The target is a zinc ribbon domain-containing protein from Streptomyces.

Target sequence: MSDNYLTVIPTDPYWRPSKDAADRAAAVLSGMLPDDDARRGLEAKWHDSVEVVFCGANLKKISCPHCGAELTPGWWGEAVSEHYNEGSSTLMVTVPCCDAETSLNELVYDWPMGFARFRIEVLYPNRAWLTDEELASLADALGHPLRQVLIHI

Starting binder: GPNYSPAAFFEAQERVLKLLQNIDGYEADSPETQRFFARIRRLVRYMTPDELALSLSFVRNMRRRNRRRTGGRNGDAERIFDELERIFEEALRQ

Folding the sequences together gives this model.
Amino acid sequence: MSDNYLTVIPTDPYWRPSKDAADRAAAVLSGMLPDDDARRGLEAKWHDSVEVVFCGANLKKISCPHCGAELTPGWWGEAVSEHYNEGSSTLMVTVPCCDAETSLNELVYDWPMGFARFRIEVLYPNRAWLTDEELASLADALGHPLRQVLIHI
Amino acid sequence: GPNYSPAAFFEAQERVLKLLQNIDGYEADSPETQRFFARIRRLVRYMTPDELALSLSFVRNMRRRNRRRTGGRNGDAERIFDELERIFEEALRQ
Repeated sequence: MSDNYLTVIPTDPYWRPSKDAADRAAAVLSGMLPDDDARRGLEAKWHDSVEVVFCGANLKKISCPHCGAELTPGWWGEAVSEHYNEGSSTLMVTVPCCDAETSLNELVYDWPMGFARFRIEVLYPNRAWLTDEELASLADALGHPLRQVLIHI
Repeated sequence: GPNYSPAAFFEAQERVLKLLQNIDGYEADSPETQRFFARIRRLVRYMTPDELALSLSFVRNMRRRNRRRTGGRNGDAERIFDELERIFEEALRQ
């Protein structure tokens, strides 16, 4: 009984659309879905703060974008927890490997993921990943660049 | 431990975050919530003590935030937090 989501988020984690822009994007995405069951699973969500959007079952390795060293799950988990616990509006962290300052959204994840204040997701989409062309069309409708986050649980 | 898996920690964290982000939509005794607990119980077997301690601390902090929001009046939420804390606490003792 795994949940299977097709999720898209803006590439800027702080960006949120207007209602009209979100409705346009949702309509475009709805037209890319194969059946009424998938379309009923489509939901656009606004968040008050930046949320992490990831598939934990598939994520195994996180690396520093500056020096390439592997970052431990514990360090990453603590950084995310501090973001949530403190009500922080920033994703900036100092990596323990080389002391570079970077963003949690810019770490190198071995599975697609990101951070966002807005997402469109489809539970049980009954289709494969969006193509680059489909994603570009969706981004045009929304008015902002998008990335896919693939969740297979 | 030879059985630890980073994926177990990441999955547990994802599932906990997803549930807590939508806490008002869950009933403590529902089949969905019980399946969530069962999955967390399996995942904790593959998490390091540091990961378990971090998870427990996170749950406690989120419980505090939820109590500020609800005044402690969401009984299903309180029971869900009780069980989550128990799962991580028991795993830490092993």

The structures and effects described here are computed predictions, and none has been checked by experiment.

The first mutant puts tyrosine in place of the binder's Ala7, which grazes the target loop around Gly56 and Lys60, and leucine in place of Met62, which rests on target Tyr84. It ranks far worse, so the starting binder remains the parent sequence. No reliable complex is predicted, which leaves no contacts to show which edit is responsible.

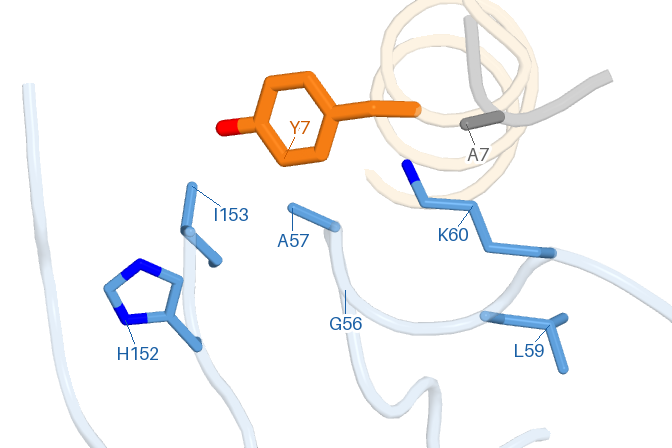
Tyrosine (orange) in place of Ala7 (gray), with target residues including Gly56, Ala57, Leu59 and Lys60 in blue. Here and below, any dashes link polar atoms that lie close in one sampled model; some don't hold up in repeat predictions, and the text doesn't count them.

Next come phenylalanine in place of Gln13 and leucine in place of Arg15, both in helix 1. Gln13 only brushes the target around Trp76 and Val80, as Arg15 does at target Ile153. The predicted effect is strongly positive, and both edits join the parent sequence. Phe13 settles against target Trp76 and Val80, and Leu15 against Ile153. Covering nonpolar surface probably helps, though the credit cannot be divided between the edits.

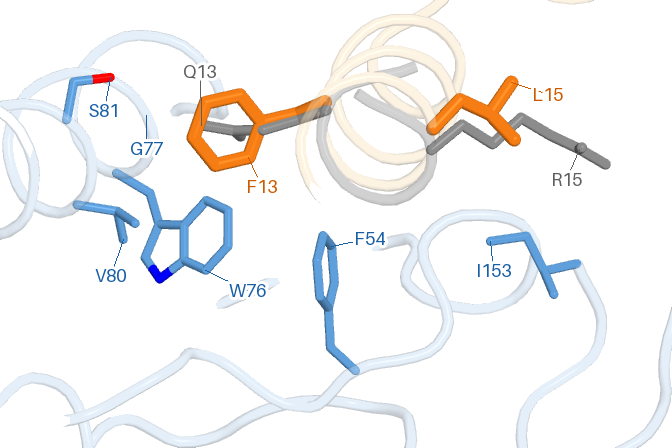
Phenylalanine in place of Gln13 and leucine in place of Arg15, near target Trp76, Val80 and Ile153.

Glycine in place of Glu14 is paired with leucine in place of Phe58. Glu14 lies against target Phe54, Cys55, Gly56 and Ile153 and hydrogen-bonds to the Gly56 backbone, while Phe58, in helix 3, meets target Ser81 and Tyr84. This mutant ranks better and becomes the parent sequence. Gly14 makes little contact, but Leu58 keeps both partners and adds a backbone hydrogen bond to Ser81. Binder Phe10 and Leu17 gain target Phe54 and Val52 respectively, so smaller residues may let the helices seat differently.

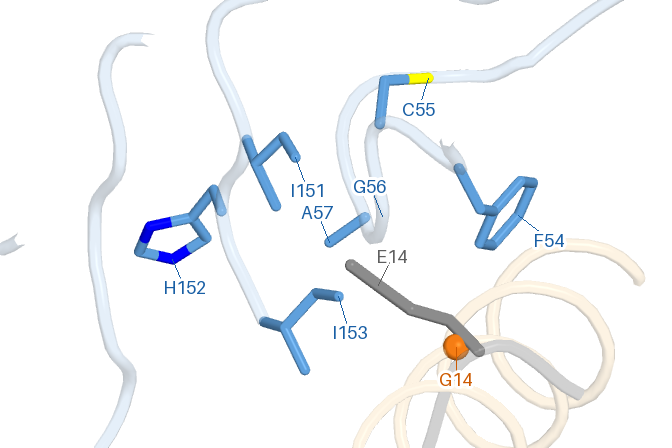
Glycine in place of Glu14, facing target Phe54, Cys55, Gly56 and Ile153.

Another mutant has lysine in place of Arg39, a helix 2 residue loosely touching the target's chain ends, and glutamate in place of Arg68, which contacts target Glu86. It ranks worse and is dropped. Lys39 hydrogen-bonds to the backbone of target Met1, but Glu68 has no lasting partner. Repulsion from the acidic Glu86 is a plausible cause.

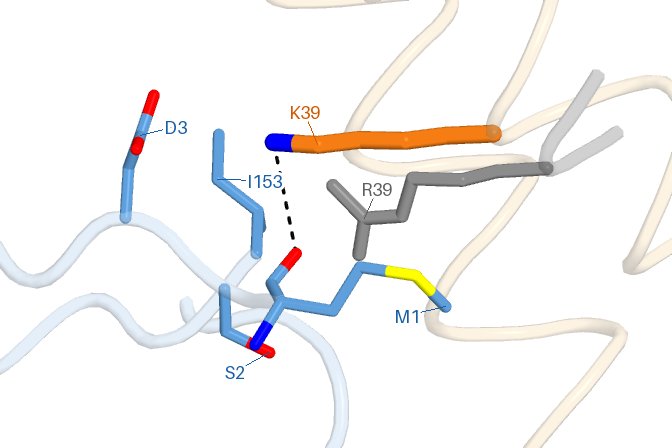
Lysine in place of Arg39, near target Met1, Ser2, Asp3 and Ile153.

Valine then goes in place of both Phe10 and Phe13. Phe10 sits among target Phe54, Leu59, Ile62, Pro73 and Trp76, and Phe13 covers target Trp76, Gly77 and Val80. The predicted effect is negative, so both rings stay. Val10 retains only Phe54, and Val13 hardly reaches the target. Valine seems too short to fill this hydrophobic patch, and its branching is also less favorable in a helix.

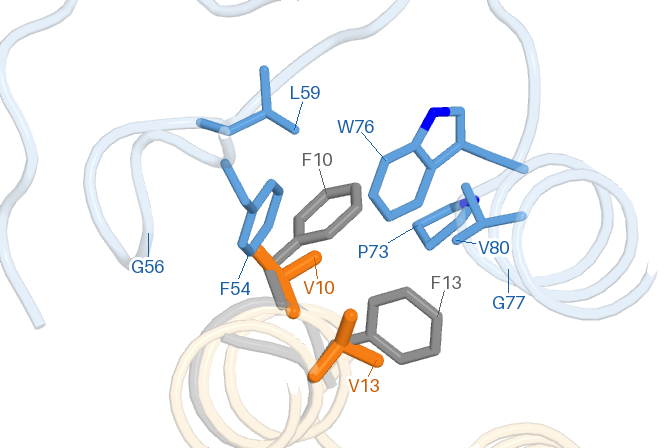
Valine in place of Phe10 and Phe13, with target Phe54, Leu59, Pro73, Trp76 and Val80.

Glutamate in place of Ala7 comes with tyrosine in place of Asn61. Ala7 skims target Lys60, while Asn61 hydrogen-bonds to target Ser81 and leans on Tyr84 and Asn85. The pair ranks far worse and is discarded. Glu7 reaches Lys60 and Tyr61 bonds to the Tyr84 backbone, but binder positions 57 and 61 both lose their hydrogen bonds to Ser81. Breaking that polar network may outweigh the new contacts.

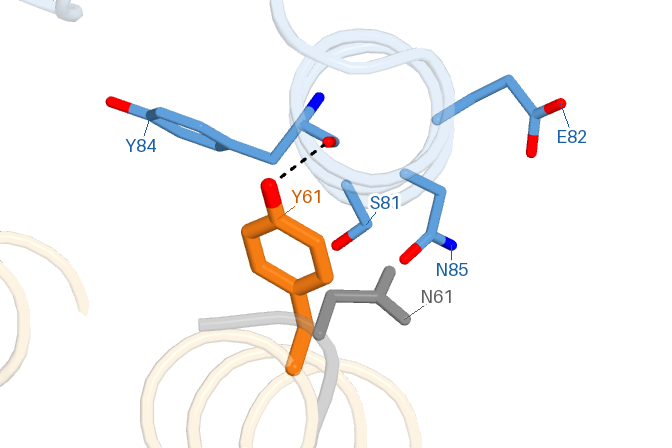
Tyrosine in place of Asn61, beside target Ser81, Glu82, Tyr84 and Asn85.

The next mutant carries histidine in place of Leu17 and valine in place of Gln21. Leu17 nestles against target Val52, Phe54 and Tyr84, and Gln21 hydrogen-bonds to target Glu51, Tyr84 and the Val52 backbone. Here the predicted effect is strongly negative, and the parent sequence stands. His17 bonds to Tyr84 but leaves Phe54, while valine cannot supply glutamine's hydrogen bonds. Each edit arguably puts unsuitable chemistry at its site: polar on a greasy surface, and nonpolar among polar partners.

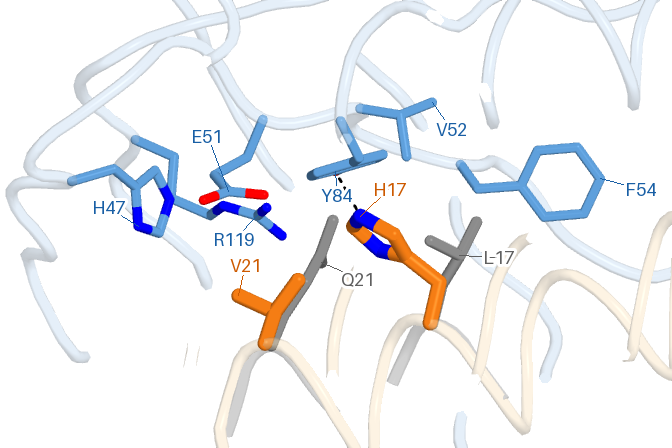
Histidine in place of Leu17 and valine in place of Gln21, with target Glu51, Val52, Phe54 and Tyr84.

In helix 3, valine goes in place of Leu58, which contacts target Ser81 and Tyr84, and glutamine in place of Arg64, which hydrogen-bonds to target Asn85. The result ranks worse, and neither edit is kept. Val58 still touches Ser81 but loses Tyr84 and the backbone hydrogen bond, and Gln64 makes no consistent contact. Both replacements probably lack the necessary reach.

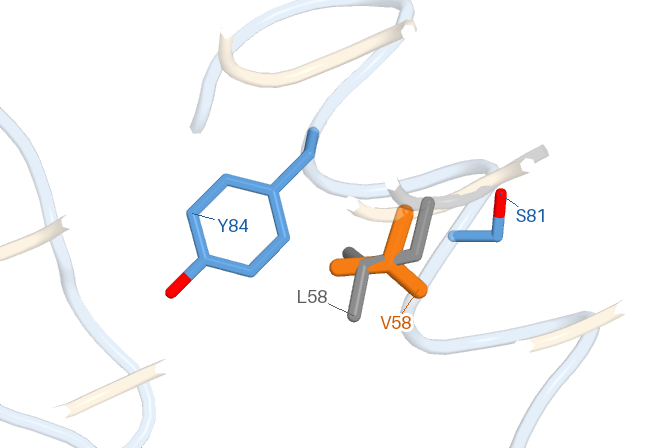
Valine in place of Leu58, next to target Ser81 and Tyr84.

Tyrosine in place of Leu17 is combined with serine in place of Arg64. The leucine touches target Val52, Phe54 and Tyr84, and the arginine bonds to target Asn85. This mutant ranks far worse and is set aside. Tyr17 keeps Val52 and Tyr84 but not Phe54, and Ser64 loses hold of the target. The ring may fit poorly where leucine sat, with the missing hydrogen bond possibly adding to the cost.

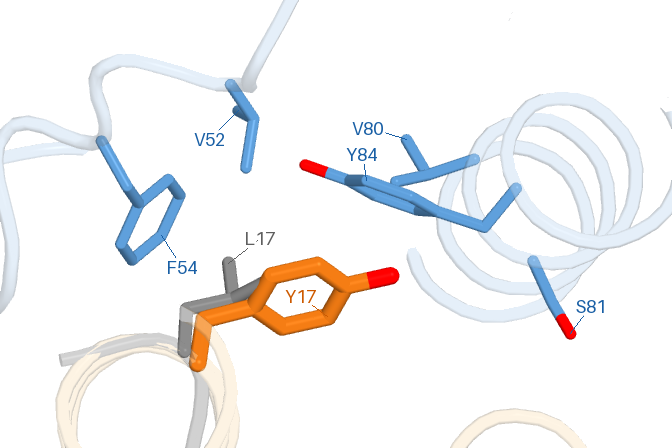
Tyrosine in place of Leu17, among target Val52, Phe54, Val80 and Tyr84.

Phenylalanine in place of Leu17 and methionine in place of Leu58 change two residues that share target Tyr84, the former also touching Val52 and Phe54 and the latter Ser81. A large negative effect is predicted, so the leucines remain. Both new side chains reach target Val80, but binder Phe13 loses it, Phe17 lacks the Phe54 contact, and binder Ser57 no longer bonds to Ser81. This suggests crowding in the middle of the interface.

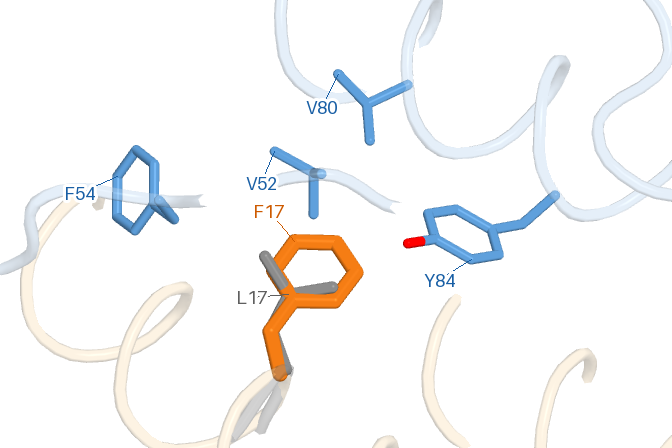
Phenylalanine in place of Leu17, with target Val52, Phe54, Val80 and Tyr84.

Aspartate in place of Ser57 accompanies lysine in place of Arg65. Ser57 hydrogen-bonds to target Ser81, while Arg65 bonds to target Ser49, forms a salt bridge with target Glu51 and lies along Tyr84. The mutant ranks worse and goes no further. Asp57 scarcely meets Ser81, and Lys65 keeps the polar contacts but loses Tyr84. Either loss could matter, since lysine preserves the charge but lacks arginine's flat end, which suits an aromatic neighbor.

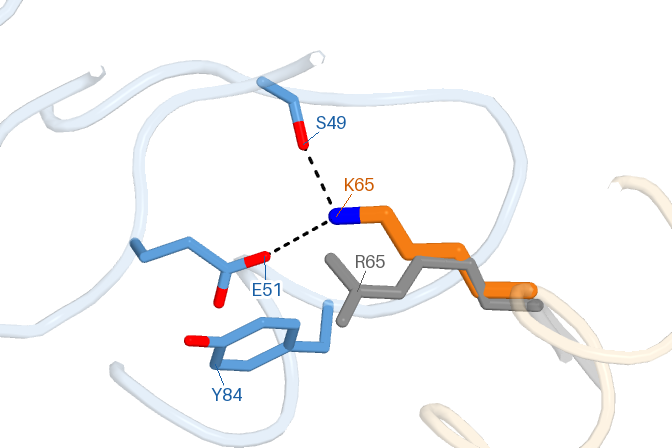
Lysine in place of Arg65, near target Ser49, Glu51 and Tyr84.

Methionine goes in place of both Phe9, which rests on target Pro73, and Leu15, which rests on target Ile153. The predicted effect is about neutral, and the parent sequence is retained. Met9 spreads over target Pro73, Trp76 and Gly77, whereas Met15 only brushes Cys55 and Ile153. The gain and loss may cancel, or both positions may simply be tolerant.

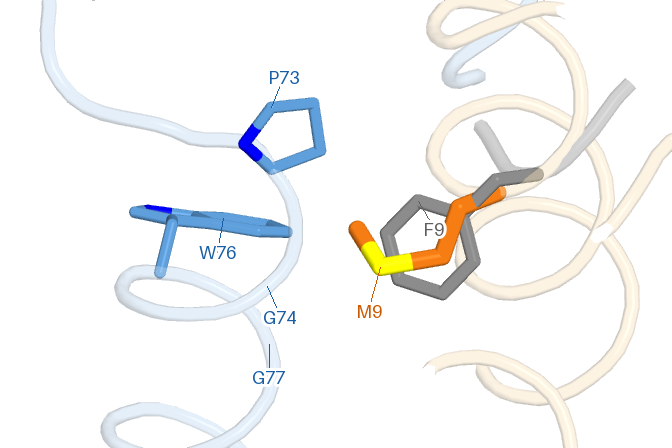
Methionine in place of Phe9, beside target Pro73, Gly74, Trp76 and Gly77.

Then come tyrosine in place of Phe10, in the target's hydrophobic patch around Ile62 and Trp76, and isoleucine in place of Leu58, against target Ser81 and Tyr84. Together they rank worse and are left out. Tyr10 loses Ile62, and Ile58 loses Tyr84 and the backbone hydrogen bond. A hydroxyl may be unwelcome in that patch, and isoleucine repeats the losses seen with valine, hinting that branching near the backbone fits position 58 poorly.

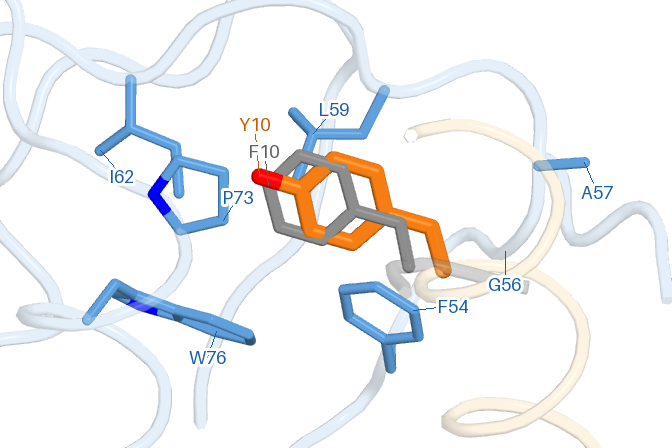
Tyrosine in place of Phe10, among target Phe54, Leu59, Ile62, Pro73 and Trp76.

Another mutant puts methionine in place of Pro6, which just reaches target Pro73, and alanine in place of Leu54, which lies over target Gly74 and Gly77. Its predicted effect is positive, making it the new parent sequence. Met6 and the binder's own Glu51 now sit against Pro73, Ala54 meets target Gly77 and Glu78, and binder Ser57 adds a backbone hydrogen bond to target Ser81. A small side chain may let helix 3 approach this glycine-bearing helix more closely, although either edit could be responsible.

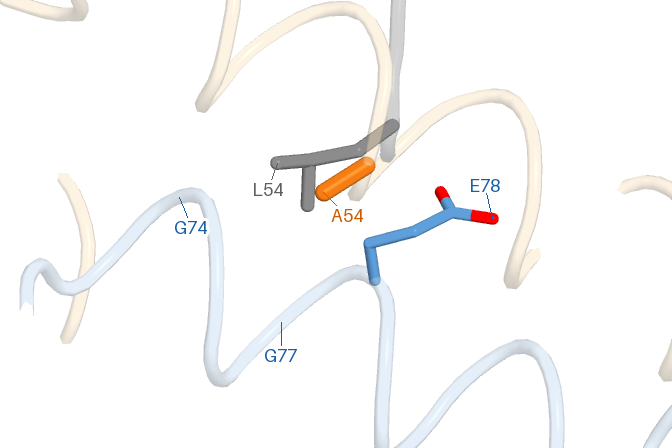
Alanine in place of Leu54, opposite target Gly74, Gly77 and Glu78.

Asparagine in place of Phe13 is paired with alanine in place of Ser57. The ring covers target Trp76, Gly77 and Val80, and the serine hydrogen-bonds to target Ser81. The ranking is essentially unchanged, and the parent sequence stays. Asn13 contacts target Phe54 instead, and binder positions 57, 58 and 61 all lose hydrogen bonds to Ser81. The contacts do not explain why this costs so little, but neither Phe13 nor Ser57 appears indispensable in this background.

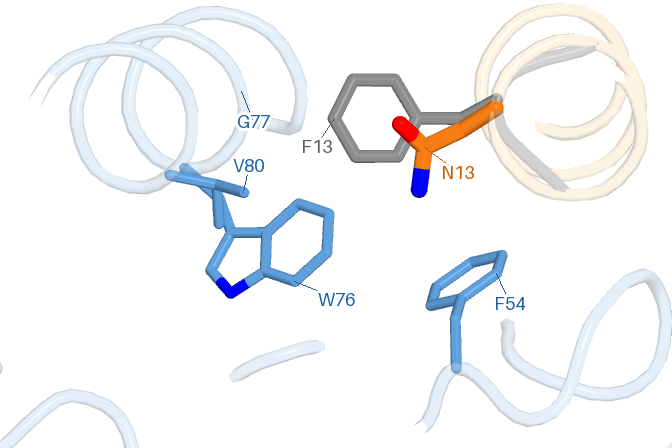
Asparagine in place of Phe13, with target Phe54, Trp76, Gly77 and Val80.

Valine goes in place of Met6, which touches target Pro73, along with isoleucine in place of Arg39, which now bonds to the backbone of target Met1. This mutant ranks about level with the parent sequence and is not adopted. Val6 contacts target Lys60 and Pro73, while Ile39 finds no stable partner. The bond to the target's N-terminus is probably worth little.

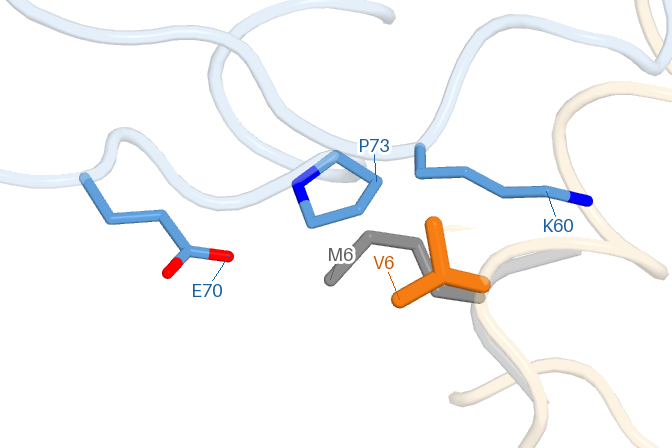
Valine in place of Met6, near target Lys60, Glu70 and Pro73.

Phenylalanine in place of Gly14 comes with lysine in place of Arg64. Gly14 lightly touches target Phe54 and Ile153, and Arg64 hydrogen-bonds to target Asn85. The predicted effect is negative, and both edits are dropped. Phe14 presses against target Phe54, Gly56 and Ile153, and Lys64 keeps the Asn85 bond, so the contacts offer no clear cause. A preference for little bulk at 14, or for arginine at 64, would each agree with the earlier mutants.

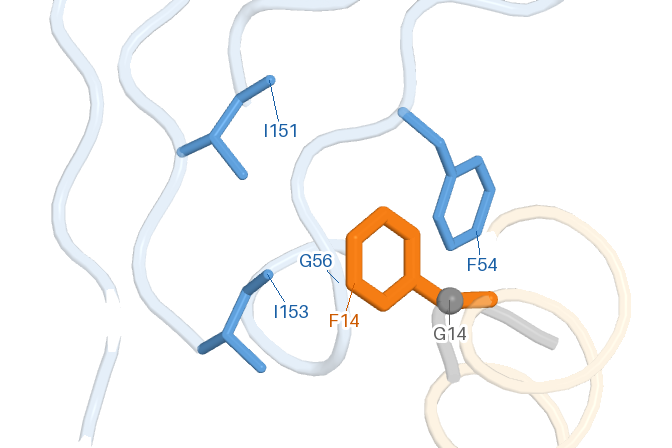
Phenylalanine in place of Gly14, facing target Phe54, Gly56, Ile151 and Ile153.

The best design overall differs from the start by Met6, Phe13, Gly14, Leu15, Ala54 and Leu58. It ranks far better than the starting binder, and its interface is predicted with confidence.

Final binder: GPNYSMAAFFEAFGLVLKLLQNIDGYEADSPETQRFFARIRRLVRYMTPDELAASLSLVRNMRRRNRRRTGGRNGDAERIFDELERIFEEALRQ

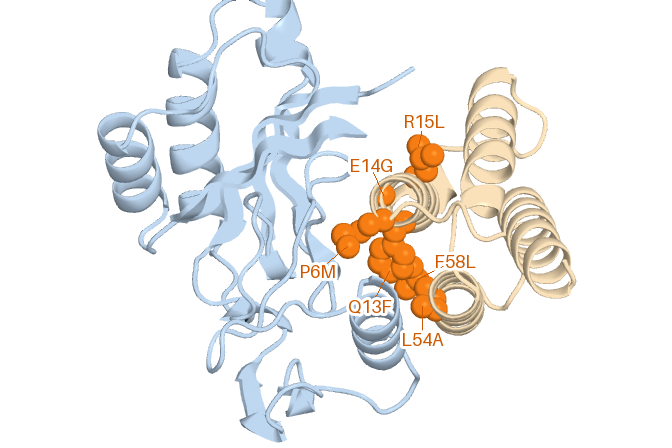
The whole final complex, with the target pale blue, the binder pale orange and side chains that differ from the start as orange spheres.

For this target, the predictions favor a closely fitted hydrophobic center bordered by polar contacts, though paired edits make each single-position preference an inference. The center calls for phenylalanine at binder position 10, reaching target Ile62 and Trp76, leucine at 17 against target Val52 and Phe54, and leucine at 58 against target Ser81 and Tyr84. Small residues are favored at binder positions 14 and 54, where the target's backbone is near.

Around that center, the predictions favor keeping Gln21 for target Glu51 and Tyr84, Asn61 for target Ser81, and arginines at 64, 65 and 68 for target Asn85, Glu51 and Glu86 respectively. Binder Ala7 and Met62 are safest left alone, while positions 6, 9, 13, 15, 39 and 57 show some tolerance. The edits to avoid are rings at 17, valine or tyrosine at 10, valine, isoleucine or methionine at 58, bulk at 14 or 61, and an acid at 68.